# Editing an antibody against a PTS EIIB type-3 domain

The target was a PTS EIIB type-3 domain-containing protein from Bacillota.

Target sequence: MKILLACNLGMSTSLLVEKIKEEAKKKNIDAEVDAVPFDKVALSVNQTDILLLGPQVRYLVNKFKDQFGDKIPVIEAMNMSDYALLKADNILRDAMDLYNKKK

Starting antibody Fv, numbered sequentially along each chain: VH: QVHLVQSGSELKKPGASVKVSCKASGYSISSHQTKWVRQAPGQGLEWMGWISAFFGQTAYAQGFTGRFVFSLDTSVDTAFLEISSLKTEDTGIYYCATFVSEDSGGLSGGGDGKYVWGRGTLVTVSS VL: QSVLTQPPSASGTPGQSVNISCSGSSSKILSNAVYWYQQLPGTAPKLLIYRVFFRQSGVPDRFSGSKSDTSASLAISGLRSEDEADYYCATYDDNGTNMLFGGGTKLTVL

Modelled complex:
């Protein structure tokens, strides 16, 4: 499974990626987790099962669904509080709930 | 209703140019990816590439990086395919297509929407 | 030198099941998602299956996709006469930005 974060890259994003990897491992989810700038998502569509947008760009979710919704099963914005507090367990749970509803 | 209206059939000689239009109805092309697919007579589908005004991105598939140009006029919600220096092997049906997401209340993922195809534009290149 | 290889034809009788295979190099199938398109006679194609398993909205659950190490398969159960069409598998190219179609399979329902 491949999880892609699209947000402003920085130390907070790198920490969140690592925490999501740790949560996936704890839950025995075989997941690759990475982050890219918003304009580089098109280069990663083949690898992406779950696209998580930074909450500051929630207003772009429908545009990302229009762009990539025929190829990426889950496209959603992260919860603001979970993102700010690096609650990777909540972020992963919510993403997996959407993914399993698609199956 | 969301649909794509393509321009009519074209008959051209080798060396000429053609411009196929693809007008969107019921949505704005500014936030969508317009895809182009070719089908030669009696043959399979060929992916040509896509264009999007979202981040100003264009991608041409291998074999379509030279004589083929995608463009958009977002003021009239129309995508264009221009083919220069036409060859007889360019004969075929040219489809435009897009995915339009369904606004189903927040947490829906991909695949919730309508995949829309134009009816195709036949381009015949014959001497 | 097609990247994706499909049998040129397949057939079945109403009510039965059919599988349409799609094969290529093991690295391409393993690293790339697989998509399935249906083209009814005289019409534009439509997307059936995206990313190996997921059905496009409105596609019946008798259509299903699967993938192994070296191949992908479209299964159609409860075959109906309206399923007679050309079926194309597709995957991403090496750059991951464009699709590549298989040669197509003509399904005949007898």
């Amino acid at each position: 499974m491949k999880i892609l974060l699209a947000c402003n890259l920085g130390m907070s994003t790198s920490l969140l990626v690592e925490k999501i990897k740790e949560e996936a491992k704890k839950k025995n989810i075989d997941a690759e987790v990475d982050a890219v700038p918003f304009d580089k998502v098109a280069l990663s569509v083949n690898q992406t099962d779950i696209l998580l947008l930074g909450p500051q760009v929630r207003y772009l979710v429908n545009k990302f669904k229009d762009q990539f919704g025929d190829k990426i099963p889950v496209i959603e914005a992260m919860n603001m509080s979970d993102y700010a507090l690096l609650k990777a367990d909540n972020i992963l749970r919510d993403a997996m709930d959407l993914y399993n509803k698609k199956k | 209703q969301v649909h794509l209206v393509q321009s009519g059939s074209e008959l051209k000689k080798p060396g000429a140019s053609v411009k196929v239009s693809c007008k969107a109805s019921g949505y704005s092309i500014s936030s969508h990816q317009t895809k182009w697919v070719r089908q030669a007579p009696g043959q399979g589908l060929e992916w040509m590439g896509w264009i999007s005004a979202f981040f100003g991105q264009t991608a041409y598939a291998q074999g379509f990086t030279g004589r083929f140009v995608f463009s958009l006029d977002t003021s009239v919600d129309t995508a264009f395919l221009e083919i220069s220096s036409l060859k007889t092997e360019d004969t075929g049906i040219y489809y435009c297509a897009t995915f339009v997401s369904e606004d189903s209340g927040g947490l829906s993922g991909g695949g919730d929407g309508k995949y829309v195809w134009g009816r195709g534009t036949l381009v015949t290149v014959s001497s | 030198q097609s990247v994706l290889t499909q049998p040129p034809s397949a057939s079945g009788t109403p009510g039965q099941s059919v599988n349409i295979s799609c094969s290529g190099s093991s690295s391409k199938i393993l690293s790339n998602a697989v998509y399935w398109y249906q083209q009814l006679p005289g019409t534009a194609p439509k997307l059936l299956i995206y990313r190996v398993f997921f059905r496009q909205s409105g596609v019946p659950d008798r259509f299903s996709g699967s993938k192994s190490d070296t191949s992908a398969s479209l299964a159609i159960s409860g075959l109906r006469s309206e399923d007679e069409a050309d079926y194309y598998c597709a995957t991403y190219d090496d750059n991951g930005t464009n699709m590549l179609f298989g040669g197509g399979t003509k399904l005949t329902v007898l």

All structures and binding outcomes here were computed predictions, not measurements.

## 1. Heavy-chain H32R, Q33R and S101R

In the starting design, the first template, heavy-chain His32 (CDR-H1) and Ser101 (CDR-H3) hydrogen-bonded to target Asp66, while Gln33 only grazed the target. The variant was a poorer predicted binder. Arg32 and Arg101 formed salt bridges with Asp66, and Arg33 with target Asp70, but heavy-chain Ser31 and Ser108 lost contacts. So many long, positive side chains may have crowded the site.

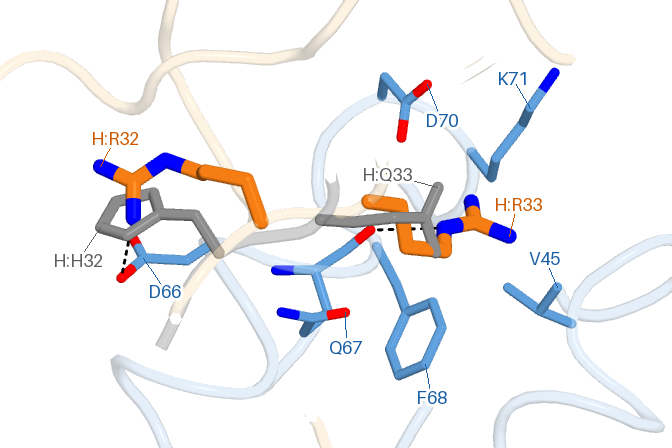
Heavy-chain Q33R and H32R near target Asp66, Gln67 and Asp70, with old side chains gray, new ones orange and target residues blue. Only one of the repeated predictions is pictured each time, with dashes for its possible hydrogen bonds; a bond that most other predictions lack is treated as absent in the text.

## 2. Heavy-chain S108G and light-chain F54A

Heavy-chain Ser108 made a backbone hydrogen bond to target Lys65, and light-chain Phe54 (CDR-L2) lay against target Pro73, Tyr99, Lys102 and Lys103. Together the edits gave a poorer predicted binder. Gly108 lost the bond and Ala54 made no stable contact. Removing the ring's broad nonpolar surface probably hurt, though neither edit was isolated.

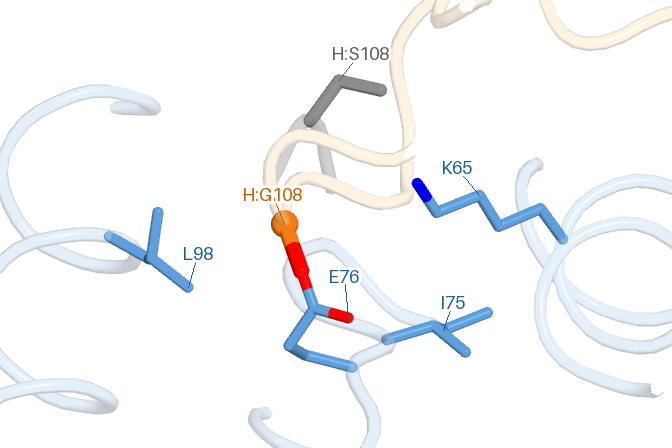
Heavy-chain S108G near target Lys65, Ile75 and Glu76.

## 3. Heavy-chain G106V and G109E

Both CDR-H3 glycines skimmed the target, Gly106 near Lys65 and Gly109 near Pro73. A poorer predicted binder resulted. Val106 had no lasting contact, and Glu109 only brushed target Lys101 and Lys102. The loop may have needed glycine's flexibility.

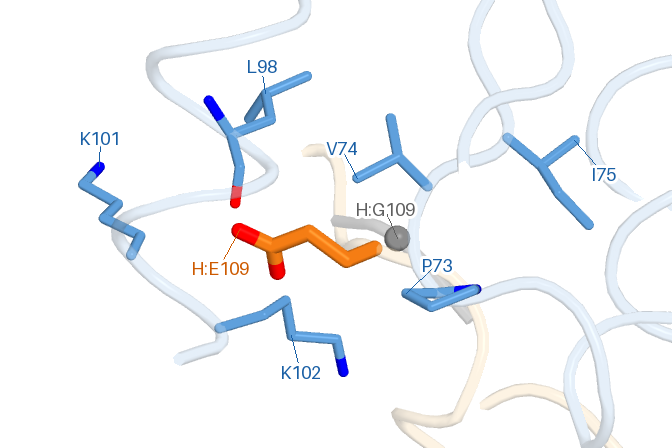
Heavy-chain G109E near target Leu98, Lys101 and Lys102.

## 4. Heavy-chain H32Y and S108T

Heavy-chain His32 hydrogen-bonded to target Asp66 and Gln67, and Ser108 to target Lys65. This pair made a poorer predicted binder. Tyr32 still rested on Asp66 but lost its hydrogen bonds, while Thr108 bonded to target Glu76 instead of Lys65. The lost polar contacts plausibly outweighed that gain.

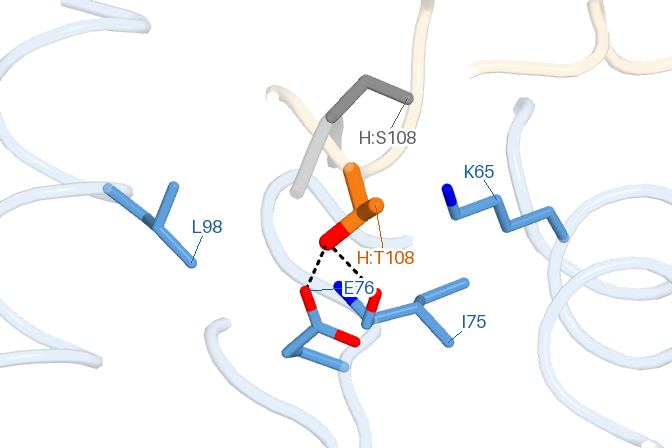
Heavy-chain S108T near target Lys65 and Glu76.

## 5. Heavy-chain F54L

Heavy-chain Phe54 (CDR-H2) sat on the target helix at Lys63, Phe64 and Gln67. The variant was a comparable predicted binder, and the template stayed. Leu54 still covered Lys63 and Gln67, suggesting that aliphatic bulk could stand in for the ring.

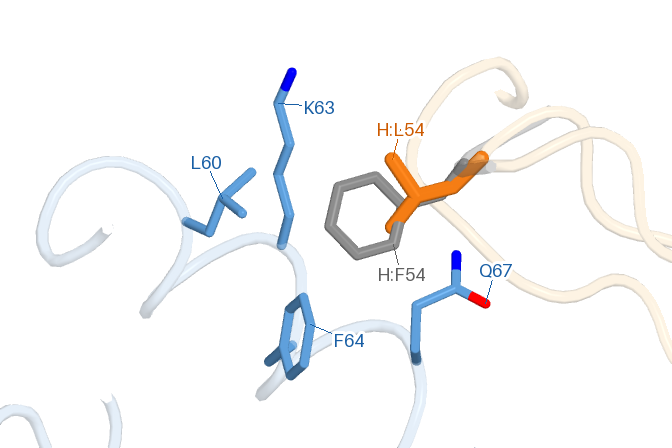
Heavy-chain F54L beside target Lys63, Phe64 and Gln67.

## 6. Heavy-chain S52R and S101D, light-chain Y92F

Heavy-chain Ser52 hydrogen-bonded to target Gln67, and Ser101 to target Asp66. Light-chain Tyr92 (CDR-L3) leaned on target Asn46 and Lys71. This was a far poorer predicted binder, and its position on the target could not be modelled reliably. Asp101 may have repelled Asp66, or Arg52 may have been too large, but neither could be confirmed.

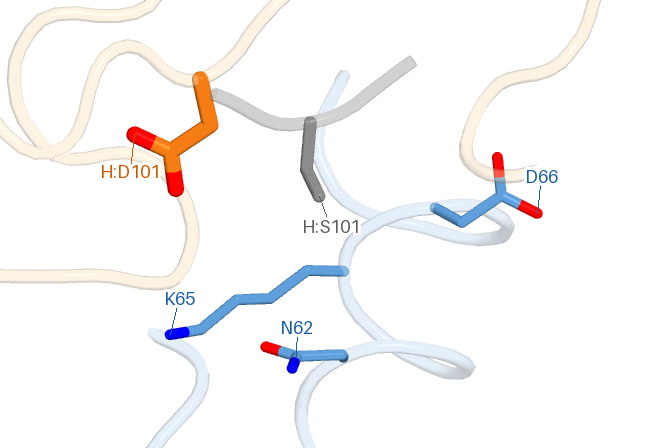
Heavy-chain S101D with target Asn62, Lys65 and Asp66.

## 7. Heavy-chain S108T

Heavy-chain Ser108, whose backbone bonded to target Lys65, was now changed alone. The result was neither a better nor a poorer predicted binder, and the edit was not kept. Thr108 merely grazed target Leu98, so the bond looked dispensable. That made H32Y the likelier problem in variant 4.

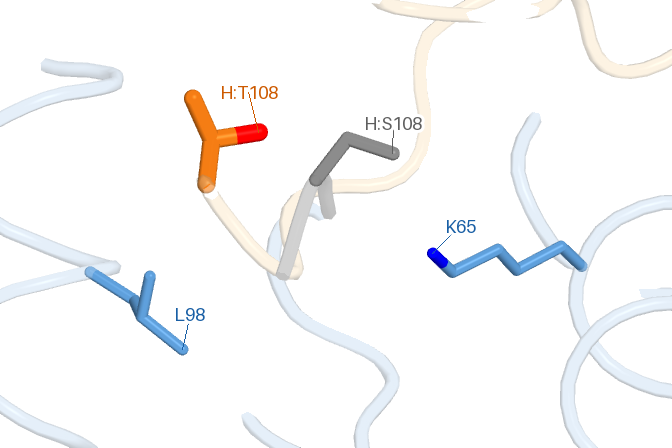
Heavy-chain S108T near target Lys65 and Leu98.

## 8. Heavy-chain G110W

The backbone of heavy-chain Gly110 hydrogen-bonded to target Ile72, Pro73 and Lys102. Tryptophan here produced a poorer predicted binder. Those bonds disappeared and Trp110 found no stable contact, probably because its bulk kept the loop from approaching closely.

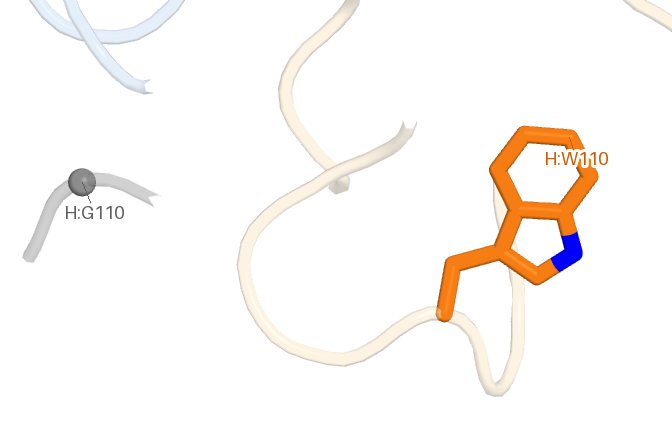
Heavy-chain G110W, with the old binder laid onto the new pose and no target residue close enough to draw.

## 9. Heavy-chain S31T and F54S, light-chain N32Y

Heavy-chain Ser31 and Phe54 both contacted target Lys63 and Gln67, and light-chain Asn32 (CDR-L1) hydrogen-bonded to target Asn46. The combination was a poorer predicted binder. Thr31 and Ser54 hardly reached the helix, and Tyr32 rested on target Gln47 without the hydrogen bond. Any of these losses could have contributed.

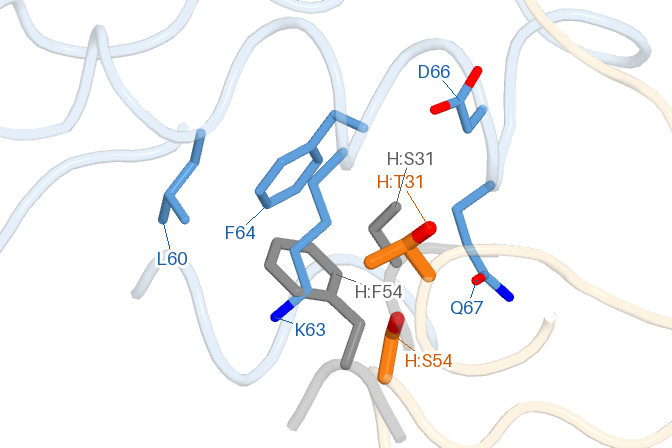
Heavy-chain F54S and S31T near target Lys63, Phe64 and Gln67.

## 10. Heavy-chain H32R and S108T, light-chain S31G

Heavy-chain His32 bonded to target Asp66 and Gln67, and Ser108 to target Lys65, while light-chain Ser31 grazed target Asn46. The edits yielded a poorer predicted binder. Arg32 formed a salt bridge with Asp66 and Thr108 bonded to Lys65, but Gly31 made little contact. Light-chain Arg51 lost its bond to Asn46, though the contacts did not clearly explain the result.

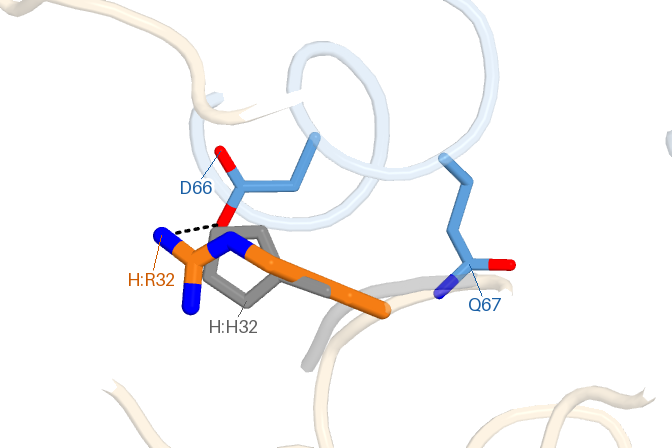
Heavy-chain H32R beside target Asp66 and Gln67.

## 11. Heavy-chain H32F and light-chain R51Y

Heavy-chain His32 bonded to target Asp66. Light-chain Arg51 (CDR-L2) formed a salt bridge with target Asp49 and hydrogen-bonded to the nearby backbone. The variant came out a poorer predicted binder. Phe32 lost Asp66, and Tyr51 replaced the salt bridge with a hydrogen bond. Both acidic sites probably suited these uncharged rings less well.

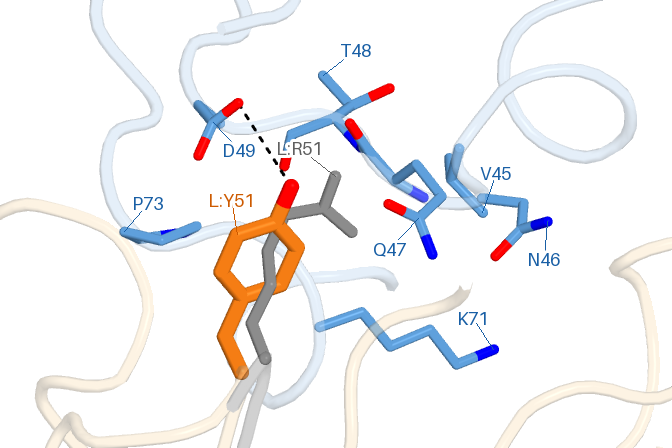
Light-chain R51Y beside target Gln47, Thr48, Asp49 and Pro73.

## 12. Heavy-chain F54L, F99Y and Y115T

Heavy-chain Phe54 covered target Lys63, Phe64 and Gln67. In CDR-H3, Phe99 touched target Gly69 and Asp70, and Tyr115 also touched Asp70. This was a better predicted binder and became the template. Leu54 kept its predecessor's contacts, Tyr99 additionally reached target Lys65 and Asp66, and Thr115 largely withdrew. Since F54L alone had changed little, the gain likely involved the CDR-H3 edits, perhaps because tyrosine's hydroxyl suited this polar surface.

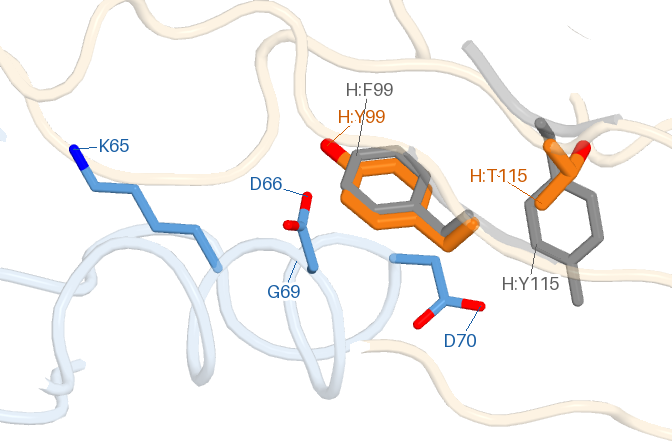
Heavy-chain F99Y and Y115T near target Lys65, Asp66, Gly69 and Asp70.

## 13. Heavy-chain S101T

In the new template, heavy-chain Ser101 touched target Lys65 and held Asp66 through a backbone hydrogen bond. Threonine gave a similar predicted binder and was not adopted. Thr101 added a side-chain bond to Asp66, but heavy-chain Asp103 lost its salt bridge with Lys65, possibly cancelling the benefit.

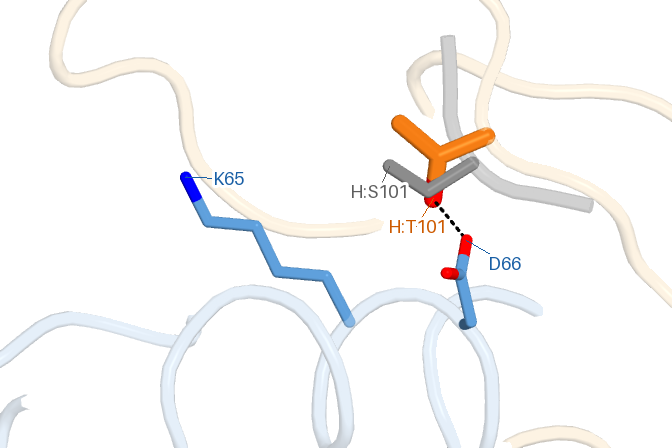
Heavy-chain S101T beside target Lys65 and Asp66.

## 14. Heavy-chain S101R

The same heavy-chain serine, next to target Lys65 and Asp66, became arginine. That made a better predicted binder, which took over as the template. Arg101 lay along target Asn62 and Lys65 and formed a salt bridge with Asp66. Reach and complementary charge likely helped, even though the heavy-chain Asp103 salt bridge was lost. In variant 1, the accompanying edits or the different template may have masked this benefit.

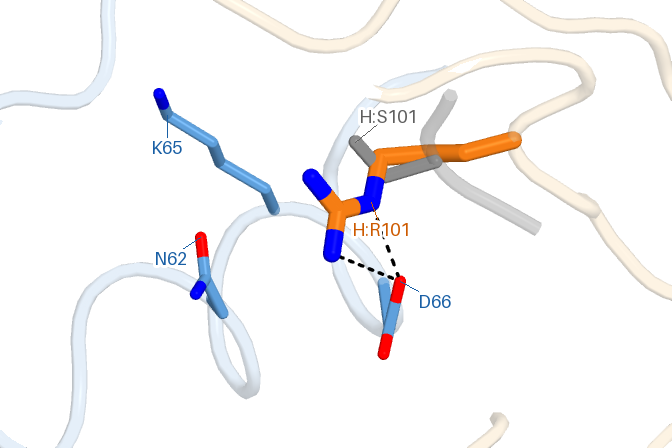
Heavy-chain S101R beside target Asn62, Lys65 and Asp66.

## 15. Light-chain G96L

Light-chain Gly96 (CDR-L3) made backbone hydrogen bonds to target Asn46 and Gln47. The variant was about as good a predicted binder, so the template stood. Leu96 kept the Asn46 bond and traded the other for packing against Gln47, apparently an even exchange.

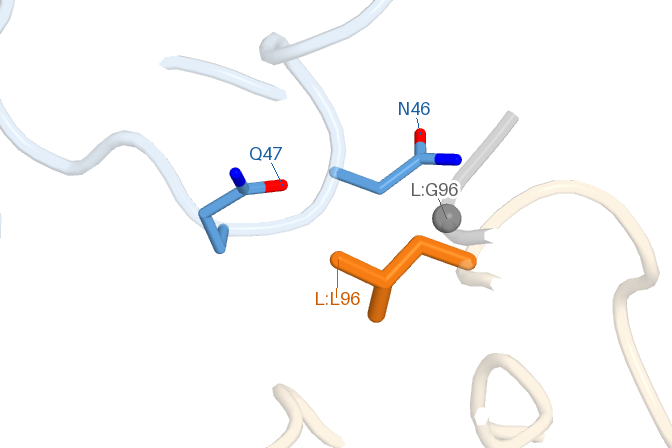
Light-chain G96L beside target Asn46 and Gln47.

## 16. Heavy-chain H32R and light-chain Y92W

Heavy-chain His32 now only rested against target Asp66, and light-chain Tyr92 against target Asn46 and Gln47. The pair gave a better predicted binder and was kept. Arg32 joined Arg101 in pairing with Asp66, while Trp92 hydrogen-bonded to Asn46 and reached target Lys71. Indole's broad face and hydrogen-bond donor plausibly suited that site. Neither edit was isolated, and H32R had appeared in poorer variants, so its value remained uncertain.

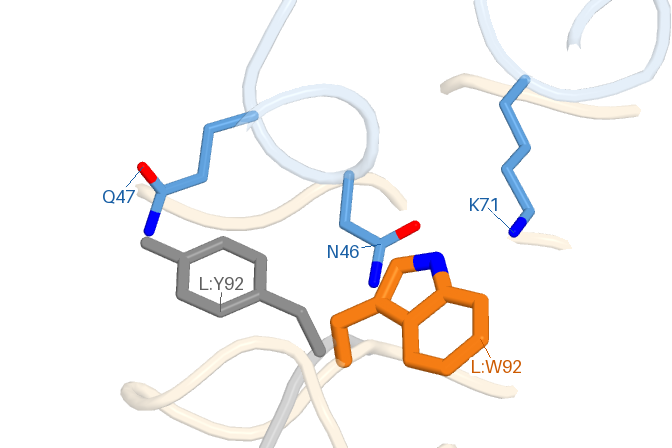
Light-chain Y92W near target Asn46, Gln47 and Lys71.

## The final design

Variant 16 was the best overall, a far better predicted binder than the start, with a confidently modelled interface. It carried heavy-chain H32R, F54L, F99Y, S101R and Y115T, plus light-chain Y92W.

Final sequence: VH: QVHLVQSGSELKKPGASVKVSCKASGYSISSRQTKWVRQAPGQGLEWMGWISALFGQTAYAQGFTGRFVFSLDTSVDTAFLEISSLKTEDTGIYYCATYVREDSGGLSGGGDGKTVWGRGTLVTVSS VL: QSVLTQPPSASGTPGQSVNISCSGSSSKILSNAVYWYQQLPGTAPKLLIYRVFFRQSGVPDRFSGSKSDTSASLAISGLRSEDEADYYCATWDDNGTNMLFGGGTKLTVL

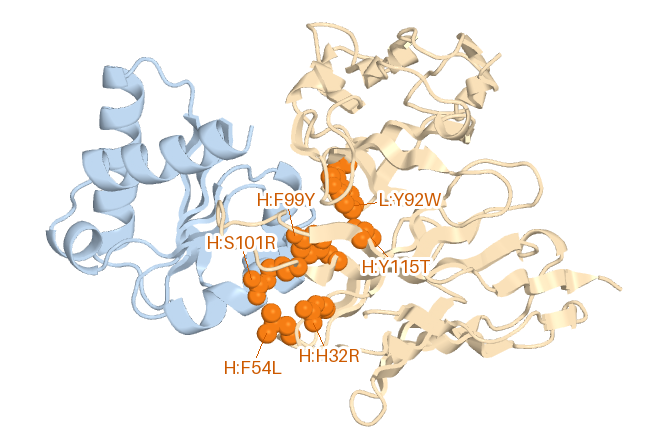
The final complex, with the target pale blue, the binder pale orange and side chains that differ from the start as orange spheres.

## What this target wants from a binder

The predictions favored positive side chains facing the target's aspartates. The clearest case was heavy-chain Arg101 at Asp66, which heavy-chain Arg32 also engaged. Heavy-chain Lys35 paired with target Asp70, and light-chain Arg51 with target Asp49.

The favored designs also covered the target with nonpolar bulk: heavy-chain Leu54 and Phe55 around Phe64, heavy-chain Tyr99 at Gly69 and Asp70, and light-chain Phe54 at Pro73 and Tyr99. Near target Asn46, the best design used light-chain Trp92, which could both pack and donate a hydrogen bond.

The predictions argued most directly against bulk at heavy-chain position 110. Less certainly, because the edits came in groups, they disfavored replacing heavy-chain Gly106 and Gly109, shrinking either chain's residue 54 to a small side chain, swapping heavy-chain His32 or light-chain Arg51 for phenylalanine or tyrosine, and placing a negative charge opposite target Asp66.